An arginine stood beside a run of hydrophobic residues on one helix of the target, a VOC family protein from Leclercia. Against this site lay an 81-residue minibinder. All structures and binding outcomes here came from computational prediction, and none was measured.

Target: MKKTDCHGCAFRIESQTVPQAHVSLGGVRAGESSFLKENKMMAVTTGVQHIGLAVSKLEESAAFFTRILGWEEVKRREDYPAIFVRDNALTITLWKTQTDDPVEFNRKTNVGLHHLALRVENKADLFQLLEVLKANQIEIEFEPTVIREGPSMHMMCYDPSGIRIEFYYPGQG

Starting binder: SNAGVKPTPARLAAKMRLLRSRFEHVTRLRDRRFLMRQMKRFKKRVKLGGEPALLKELEAVMAKLQAEIEAQEAATGGKDD

Structure prediction before any mutation:
């Protein structure tokens, strides 16, 4: 009956941030990059190149990223079919399921993705995004709530294909 | 599905409020440029929805954003932070 009951808040207990972000509030990214560069240079991987998702409702899932989240469509494959979408930082490749009766997304029974967490840099943006999600009849699991004592907040919804999507505000302190 | 459907006034208004929030918080040139592309696509949706007052409001924000982009380009030589 611990913090694990808070809609994925338990994940955030493990290790919330890289400690010792020396950066002043005004220079966050520069200092962060400096000390993280030393640690990250020892790993063989340096980031996420892209994430591929199998989706049952290809056009609707692509529109979720483009029309709701403001991502850009960068490629289509008509043969699969597939649609590739991108923001400034991440590419998601959306691949239509190859059957008319796909197995539904279910984080509790299916090995694979539990959820996808996308960072929202500003608290106000998180609440305004909630209004866009509601206006588009997106299924919302829970609305913005504080993670533990804060300042982090998050909310959870499902894309049109039922994939579990988290929007995570890490806090500015 | 929303793919081919004329957007409702409620959807357009909610998106406009989100884009304003983004406009007030973006700082890096790369993010401002990306926001401008979002606004250009949204403008097409606003026209499809037949919302002339919202269109005028959006165009005003886009002009402010464009001025900020130009000022930042002059100050940084076009380089992102």
């Amino acid at each position: 009956m611990k913090k694990t009951d808070c809609h994925g808040c338990a994940f955030r207990i493990e290790s919330q941030t890289v400690p010792q972000a020396h950066v002043s509030l005004g220079g966050v990214r520069a200092g962060e990059s400096s000390f993280l560069k030393e640690n990250k240079m020892m790993a063989v991987t340096t980031g996420v190149q892209h994430i591929g998702l199998a989706v049952s409702k290809l056009e609707e899932s692509a529109a979720f990223f483009t029309r709701i989240l403001g991502w850009e469509e960068v490629k289509r494959r008509e043969d699969y079919p597939a649609i590739f979408v991108r923001d400034n930082a991440l590419t998601i490749t959306l691949w239509k399921t190859q059957t008319d009766d796909p197995v539904e997304f279910n984080r509790k029974t299916n090995v694979g993705l539990h959820h996808l967490a996308l960072r929202v840099e500003n608290k106000a943006d998180l609440f305004q995004l909630l209004e866009v999600l509601k206006a588009n009849q997106i299924e919302i699991e829970f609305e913005p709530t504080v993670i533990r004592e804060g300042p982090s907040m998050h909310m959870m919804c499902y894309d049109p294909s039922g994939i579990r999507i988290e929007f995570y505000y890490p806090g500015q302190g | 599905s929303n793919a081919g459907v004329k957007p409702t006034p409620a959807r357009l208004a909610a998106k406009m409020r989100l884009l304003r929030s983004r406009f007030e918080h973006v700082t890096r040139l790369r993010d401002r440029r990306f926001l401008m592309r979002q606004m250009k696509r949204f403008k097409k949706r606003v026209k499809l929805g037949g919302e002339p007052a919202l269109l005028k409001e959006l165009e005003a924000v886009m002009a402010k954003l464009q001025a900020e982009i130009e000022a930042q380009e002059a100050a940084t030589g076009g380089k992102d932070d």

The binder approached that arginine, R67, and its surroundings with an N-terminal loop and two helices. Each step edited the incumbent, the best design so far. Throughout, edited residues belong to the binder, and the residues they touch belong to the target.

## Step 1

A14R+R17D changed the first helix, where A14 packed against E131 and V132, and R17 formed a salt bridge with E131. Computed binding went down sharply, leaving no reliable pose. Arginine may have crowded the alanine's space, while aspartate could have repelled E131.

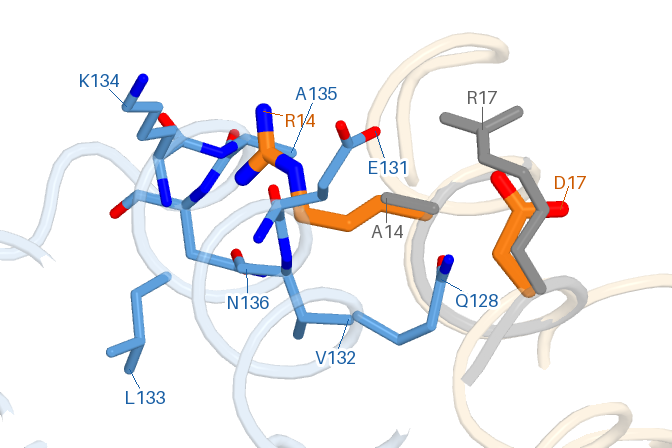
A14R+R17D on the earlier pose near E131 and V132, with old side chains gray, new ones orange and target residues blue. In every panel, a dashed line is a polar contact in that particular model; only those that persist from model to model count as bonds in the text.

## Step 2

N2L replaced a loop asparagine that only grazed R67 and N136. The modelled interface improved, making this the incumbent. Leucine nestled against A63, F64, I68 and N136, and its backbone hydrogen-bonded to R67. Covering that largely hydrophobic patch probably explained the gain.

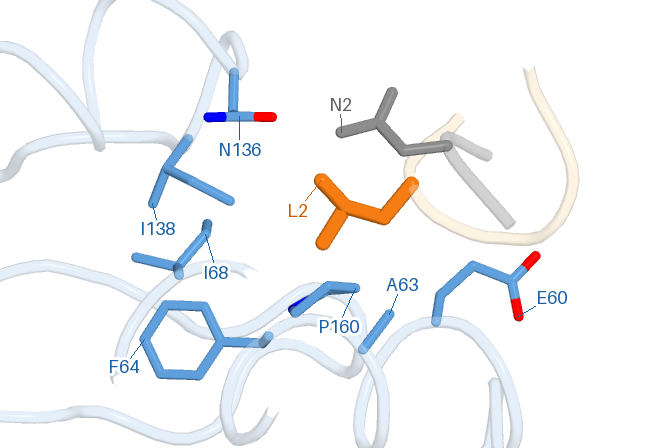
N2L beside A63, F64, I68 and N136.

## Step 3

L2S+G4S+R11Q+H25N altered that leucine, a glycine brushing R67, an arginine hydrogen-bonded to A135 and N136, and a histidine against N122. The variant ranked far worse. The pose shifted and S2 hardly reached the patch, although Q11 and N25 stayed in contact. Losing leucine's hydrophobic bulk was a plausible cause, though untested alone.

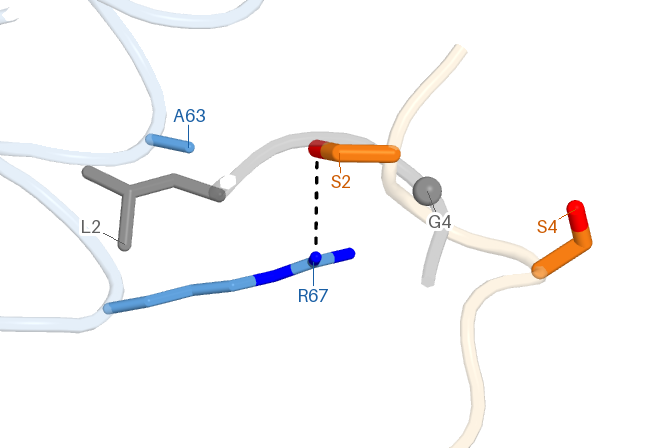
L2S+G4S near A63 and R67, with the old binder laid onto the new pose.

## Step 4

In A3D+K15Q, the loop alanine had touched E59, and the first-helix lysine had hydrogen-bonded to the backbone of R67 and I68. Predicted affinity increased, and both edits were carried forward. D3 formed a salt bridge with R67, Q15 made little contact, and the binder's L2 slid toward E59 and E60. Less positive charge near R67 may have helped.

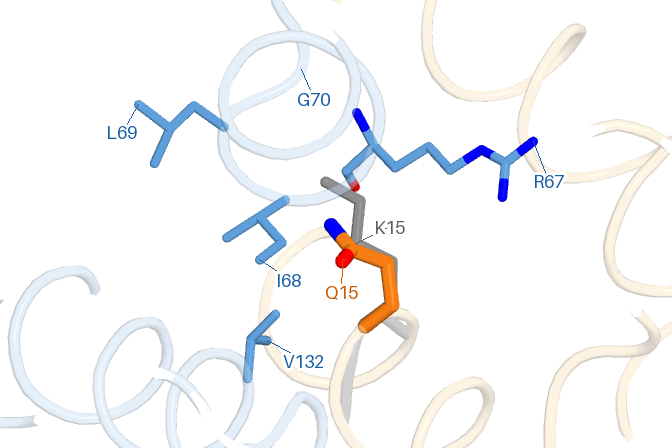
K15Q near R67, I68 and V132.

## Step 5

L18F+F34K changed both helices. L18 had packed against Q128, L129 and V132, and F34 against G70, W71, E72, D87 and N88. The pair was predicted to be severely damaging, and no dependable pose emerged. Lysine probably covered that broad surface poorly, and phenylalanine may have fitted awkwardly at 18.

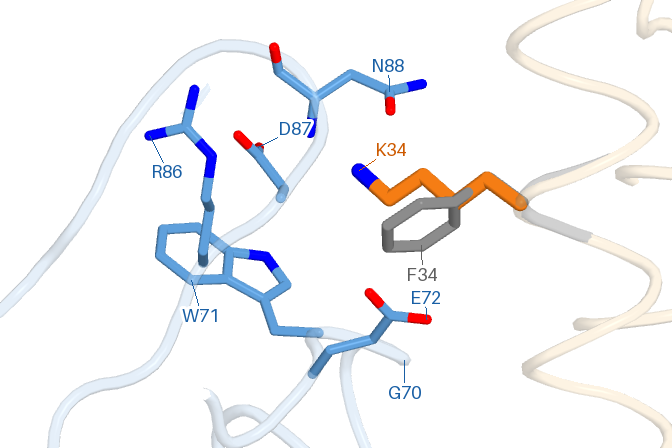
F34K on the earlier pose, facing G70, W71, E72, D87 and N88.

## Step 6

R30K swapped a second-helix arginine that scarcely met N88. It was predicted to be tolerated, and the incumbent stayed. Lysine rested against N88 and added a hydrogen bond through its own backbone, but this peripheral contact apparently mattered little.

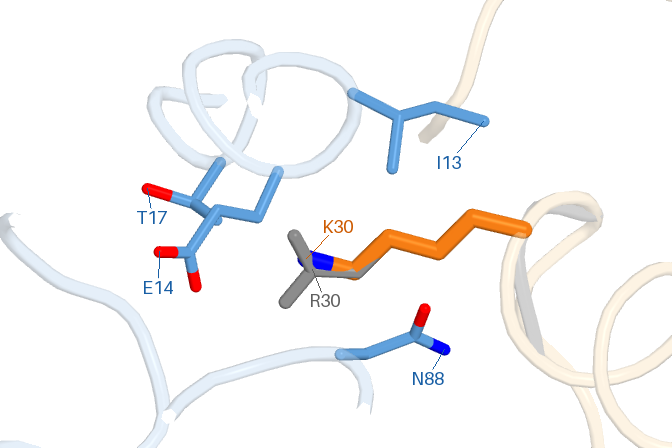
R30K near N88, with the old binder laid onto the new pose.

## Step 7

D3N+R17Y+F34L+Q38M replaced the residues salt-bridged to R67 and E131, the broadly packed phenylalanine, and a glutamine against G70. The modelled interface deteriorated badly, with no credible pose. Losing the flat aromatic ring was one possible reason among several.

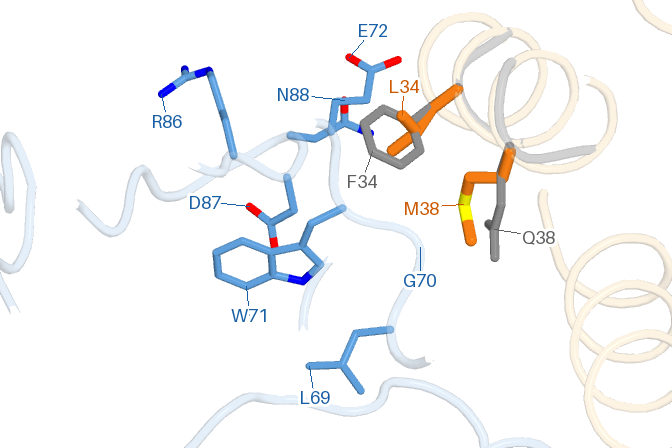
F34L+Q38M on the earlier pose near G70, W71, E72 and N88.

## Step 8

Next came D3A+V5E+A10E+R11Q. D3 had paired with R67, V5 lacked a steady partner, A10 skimmed A135, and R11 hydrogen-bonded along A135, N136 and Q137. Computed binding went up, giving a new incumbent.

A3 touched E60, E5 remained free, E10 packed against A135, and Q11 kept a hydrogen bond to N136. The binder's L2 returned to its hydrophobic patch, perhaps outweighing the lost salt bridge. R11Q had also appeared in step 3, a reminder that a combination's result says little about any one edit.

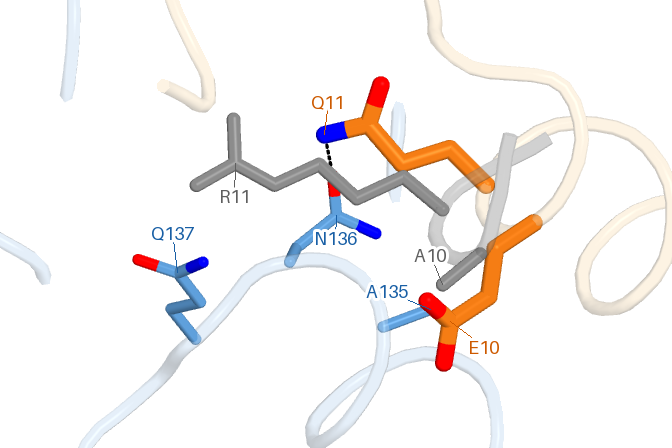
R11Q+A10E beside A135, N136 and Q137.

## Step 9

R17Y+R22L+R37P+R41K replaced four arginines. R17 now only brushed Q128, R22 bonded to N122 and D125, and R37 and R41 paired with E72, the latter also hydrogen-bonding to the G70 and W71 backbone. Predicted affinity decreased steeply, and the pose became uncertain. Acidic residues probably lost their partners, and proline may have disrupted the second helix.

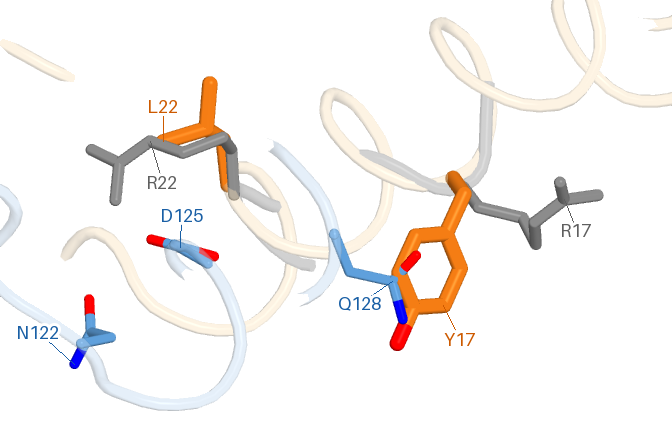
R22L+R17Y on the earlier pose near N122, D125 and Q128.

## Step 10

E10K+Q15M changed a glutamate against A135 and a glutamine now hydrogen-bonded to the I68 backbone. Computed binding held level, so neither was kept. K10 still touched A135, suggesting that charge mattered little there. M15 packed against I68 and V132, perhaps offsetting the lost hydrogen bond.

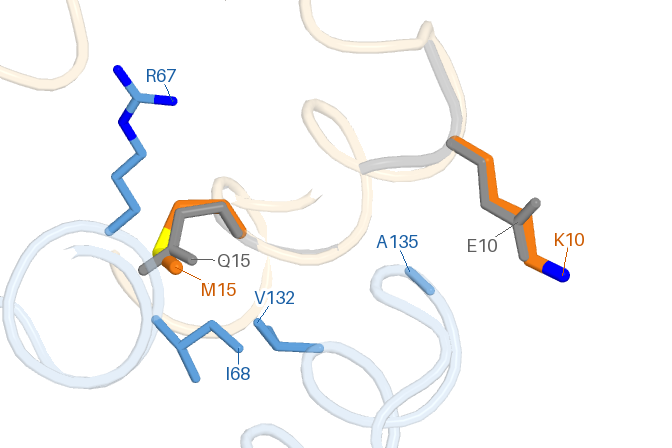
Q15M+E10K near I68, V132 and A135.

## Step 11

A3E+L18F+H25N+F34R altered the alanine on E60, the leucine among D125, Q128, L129 and V132, the histidine on N122, and the phenylalanine spanning G70 to N88. This ranked much worse. E3 lost contact, while F18 and N25 kept their neighbours. R34 gained a salt bridge with D87 but gave up the ring's broad packing, probably a poor exchange.

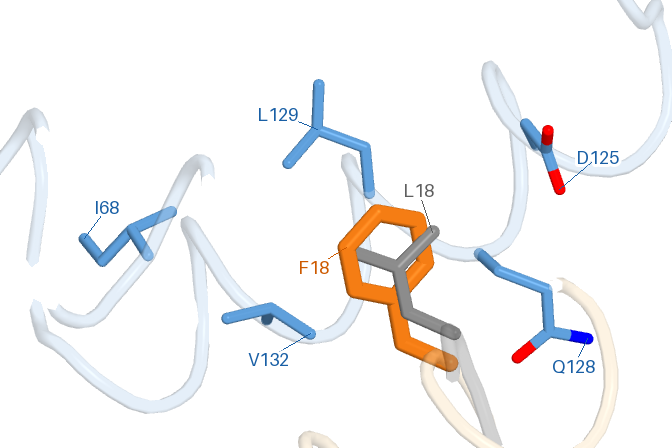
L18F among D125, Q128, L129 and V132.

## Step 12

In Q15E+R28Q+R37H+R41S, Q15 had bonded to the I68 backbone, R28 had no steady partner, and R37 and R41 had held E72. The modelled interface deteriorated greatly. E15 found a salt bridge with R67, but H37 merely leaned on E72 and S41 reached nothing. The new bridge seemingly could not repay those losses.

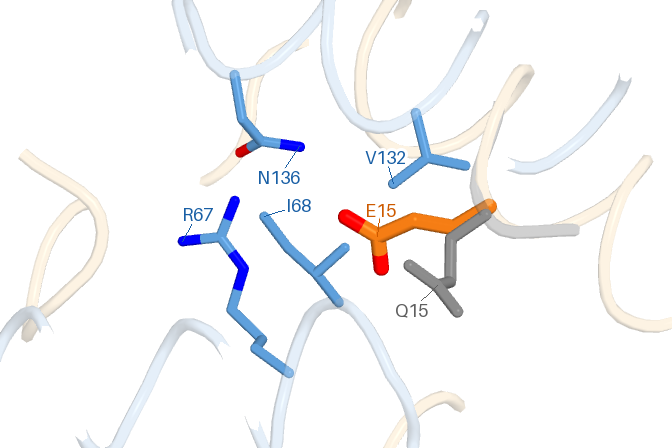
Q15E near R67, I68 and V132.

## Step 13

A3E+R22Y+R28H+R41E changed the alanine on E60, the free loop arginine, and arginines paired with D125 and E72. Computed binding went far down. E3 sat close to the like charge of E59, Y22 hardly met D125, and E41 lost contact. The edits probably mismatched this acidic surface.

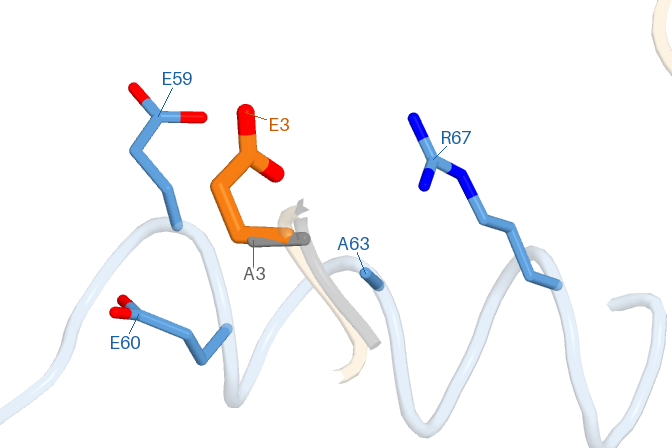
A3E near E59, E60 and R67.

## Step 14

G4A+A14K+R37Y+R41M replaced a glycine whose backbone bonded to R67, the alanine against V132, and both arginines on E72. The set was predicted to be very damaging, with no trustworthy pose. Neutral side chains could not form salt bridges with E72, and a long residue at 14 may again have crowded the interface.

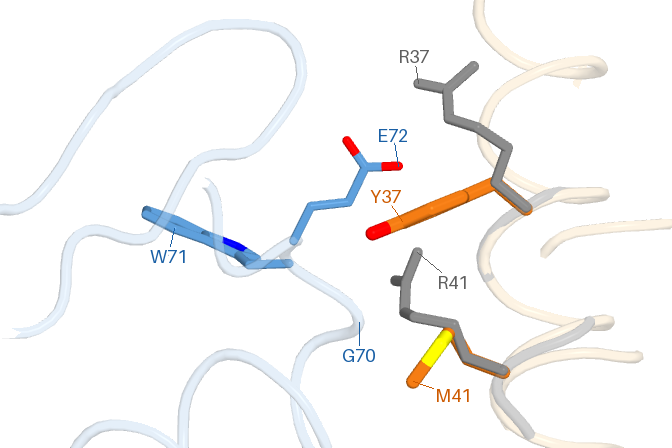
R41M+R37Y on the earlier pose near G70, W71 and E72.

## Step 15

R17Q+L18V changed the arginine grazing Q128 and the leucine packed from D125 to V132. Predicted affinity decreased markedly. Q17 remained marginal, while V18 touched only Q128. Valine was probably too short to reach the hydrophobic L129 and V132.

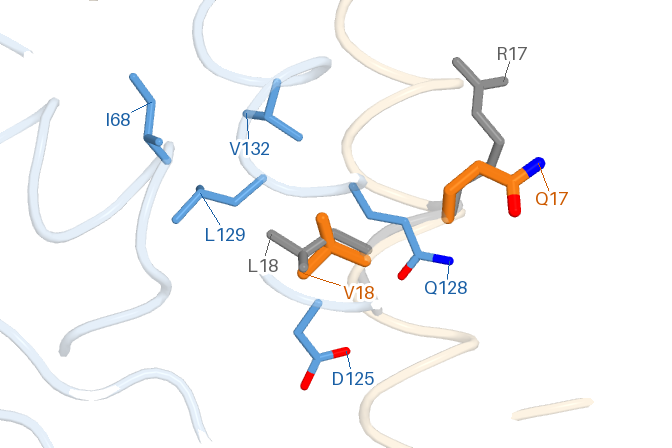
L18V+R17Q near D125, Q128, L129 and V132.

## Step 16

R17N changed only that arginine at the edge of Q128. The ranking was essentially unchanged, and the incumbent remained. Asparagine made equally slight contact. Arginine thus seemed dispensable here, pointing toward L18V as the main cost in the previous step.

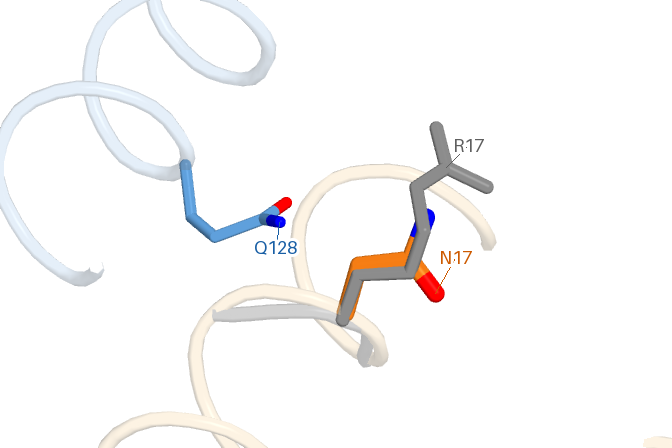
R17N beside Q128.

## Step 17

A3L+E10R+L18F+H25Y altered the residues resting on E60, A135, the L129 and V132 patch, and N122, respectively. The variant ranked worse. All kept their neighbours, with L3 adding E59 and Y25 adding A124, so the contacts did not readily explain the drop. As in step 11, which also carried L18F, the binder's Q15 lost its bond to I68, hinting that the larger ring disturbed the fit.

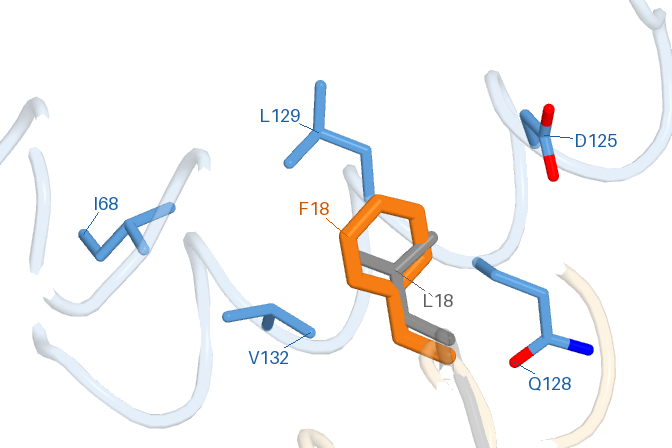
L18F near I68, Q128, L129 and V132.

## What the target wanted

The best design came from step 8. It carried N2L+V5E+A10E+R11Q+K15Q, ranked far better than the start and had a confidently predicted interface.

Final binder: SLAGEKPTPEQLAAQMRLLRSRFEHVTRLRDRRFLMRQMKRFKKRVKLGGEPALLKELEAVMAKLQAEIEAQEAATGGKDD

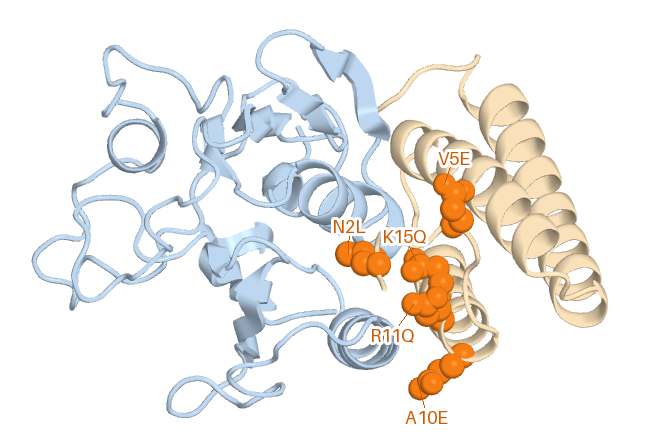
The final complex, with the target pale blue, the binder pale orange and side chains differing from the start as orange spheres.

The predictions favored leucine at binder position 2 against the target's A63, F64 and I68, the only gain traced to a single edit. Evidence from combined edits favored a small residue at 14, leucine at 18 against L129 and V132, and an aromatic ring at 34 over G70, W71 and N88. It also favored arginine at 22 for D125, and at 37 and 41 for E72. Binder positions 10, 15, 17 and 30 accepted some substitutions.

The predictions argued against long, charged residues at 14, valine or phenylalanine at 18, losing the ring at 34, and stripping the arginines that faced the target's acids.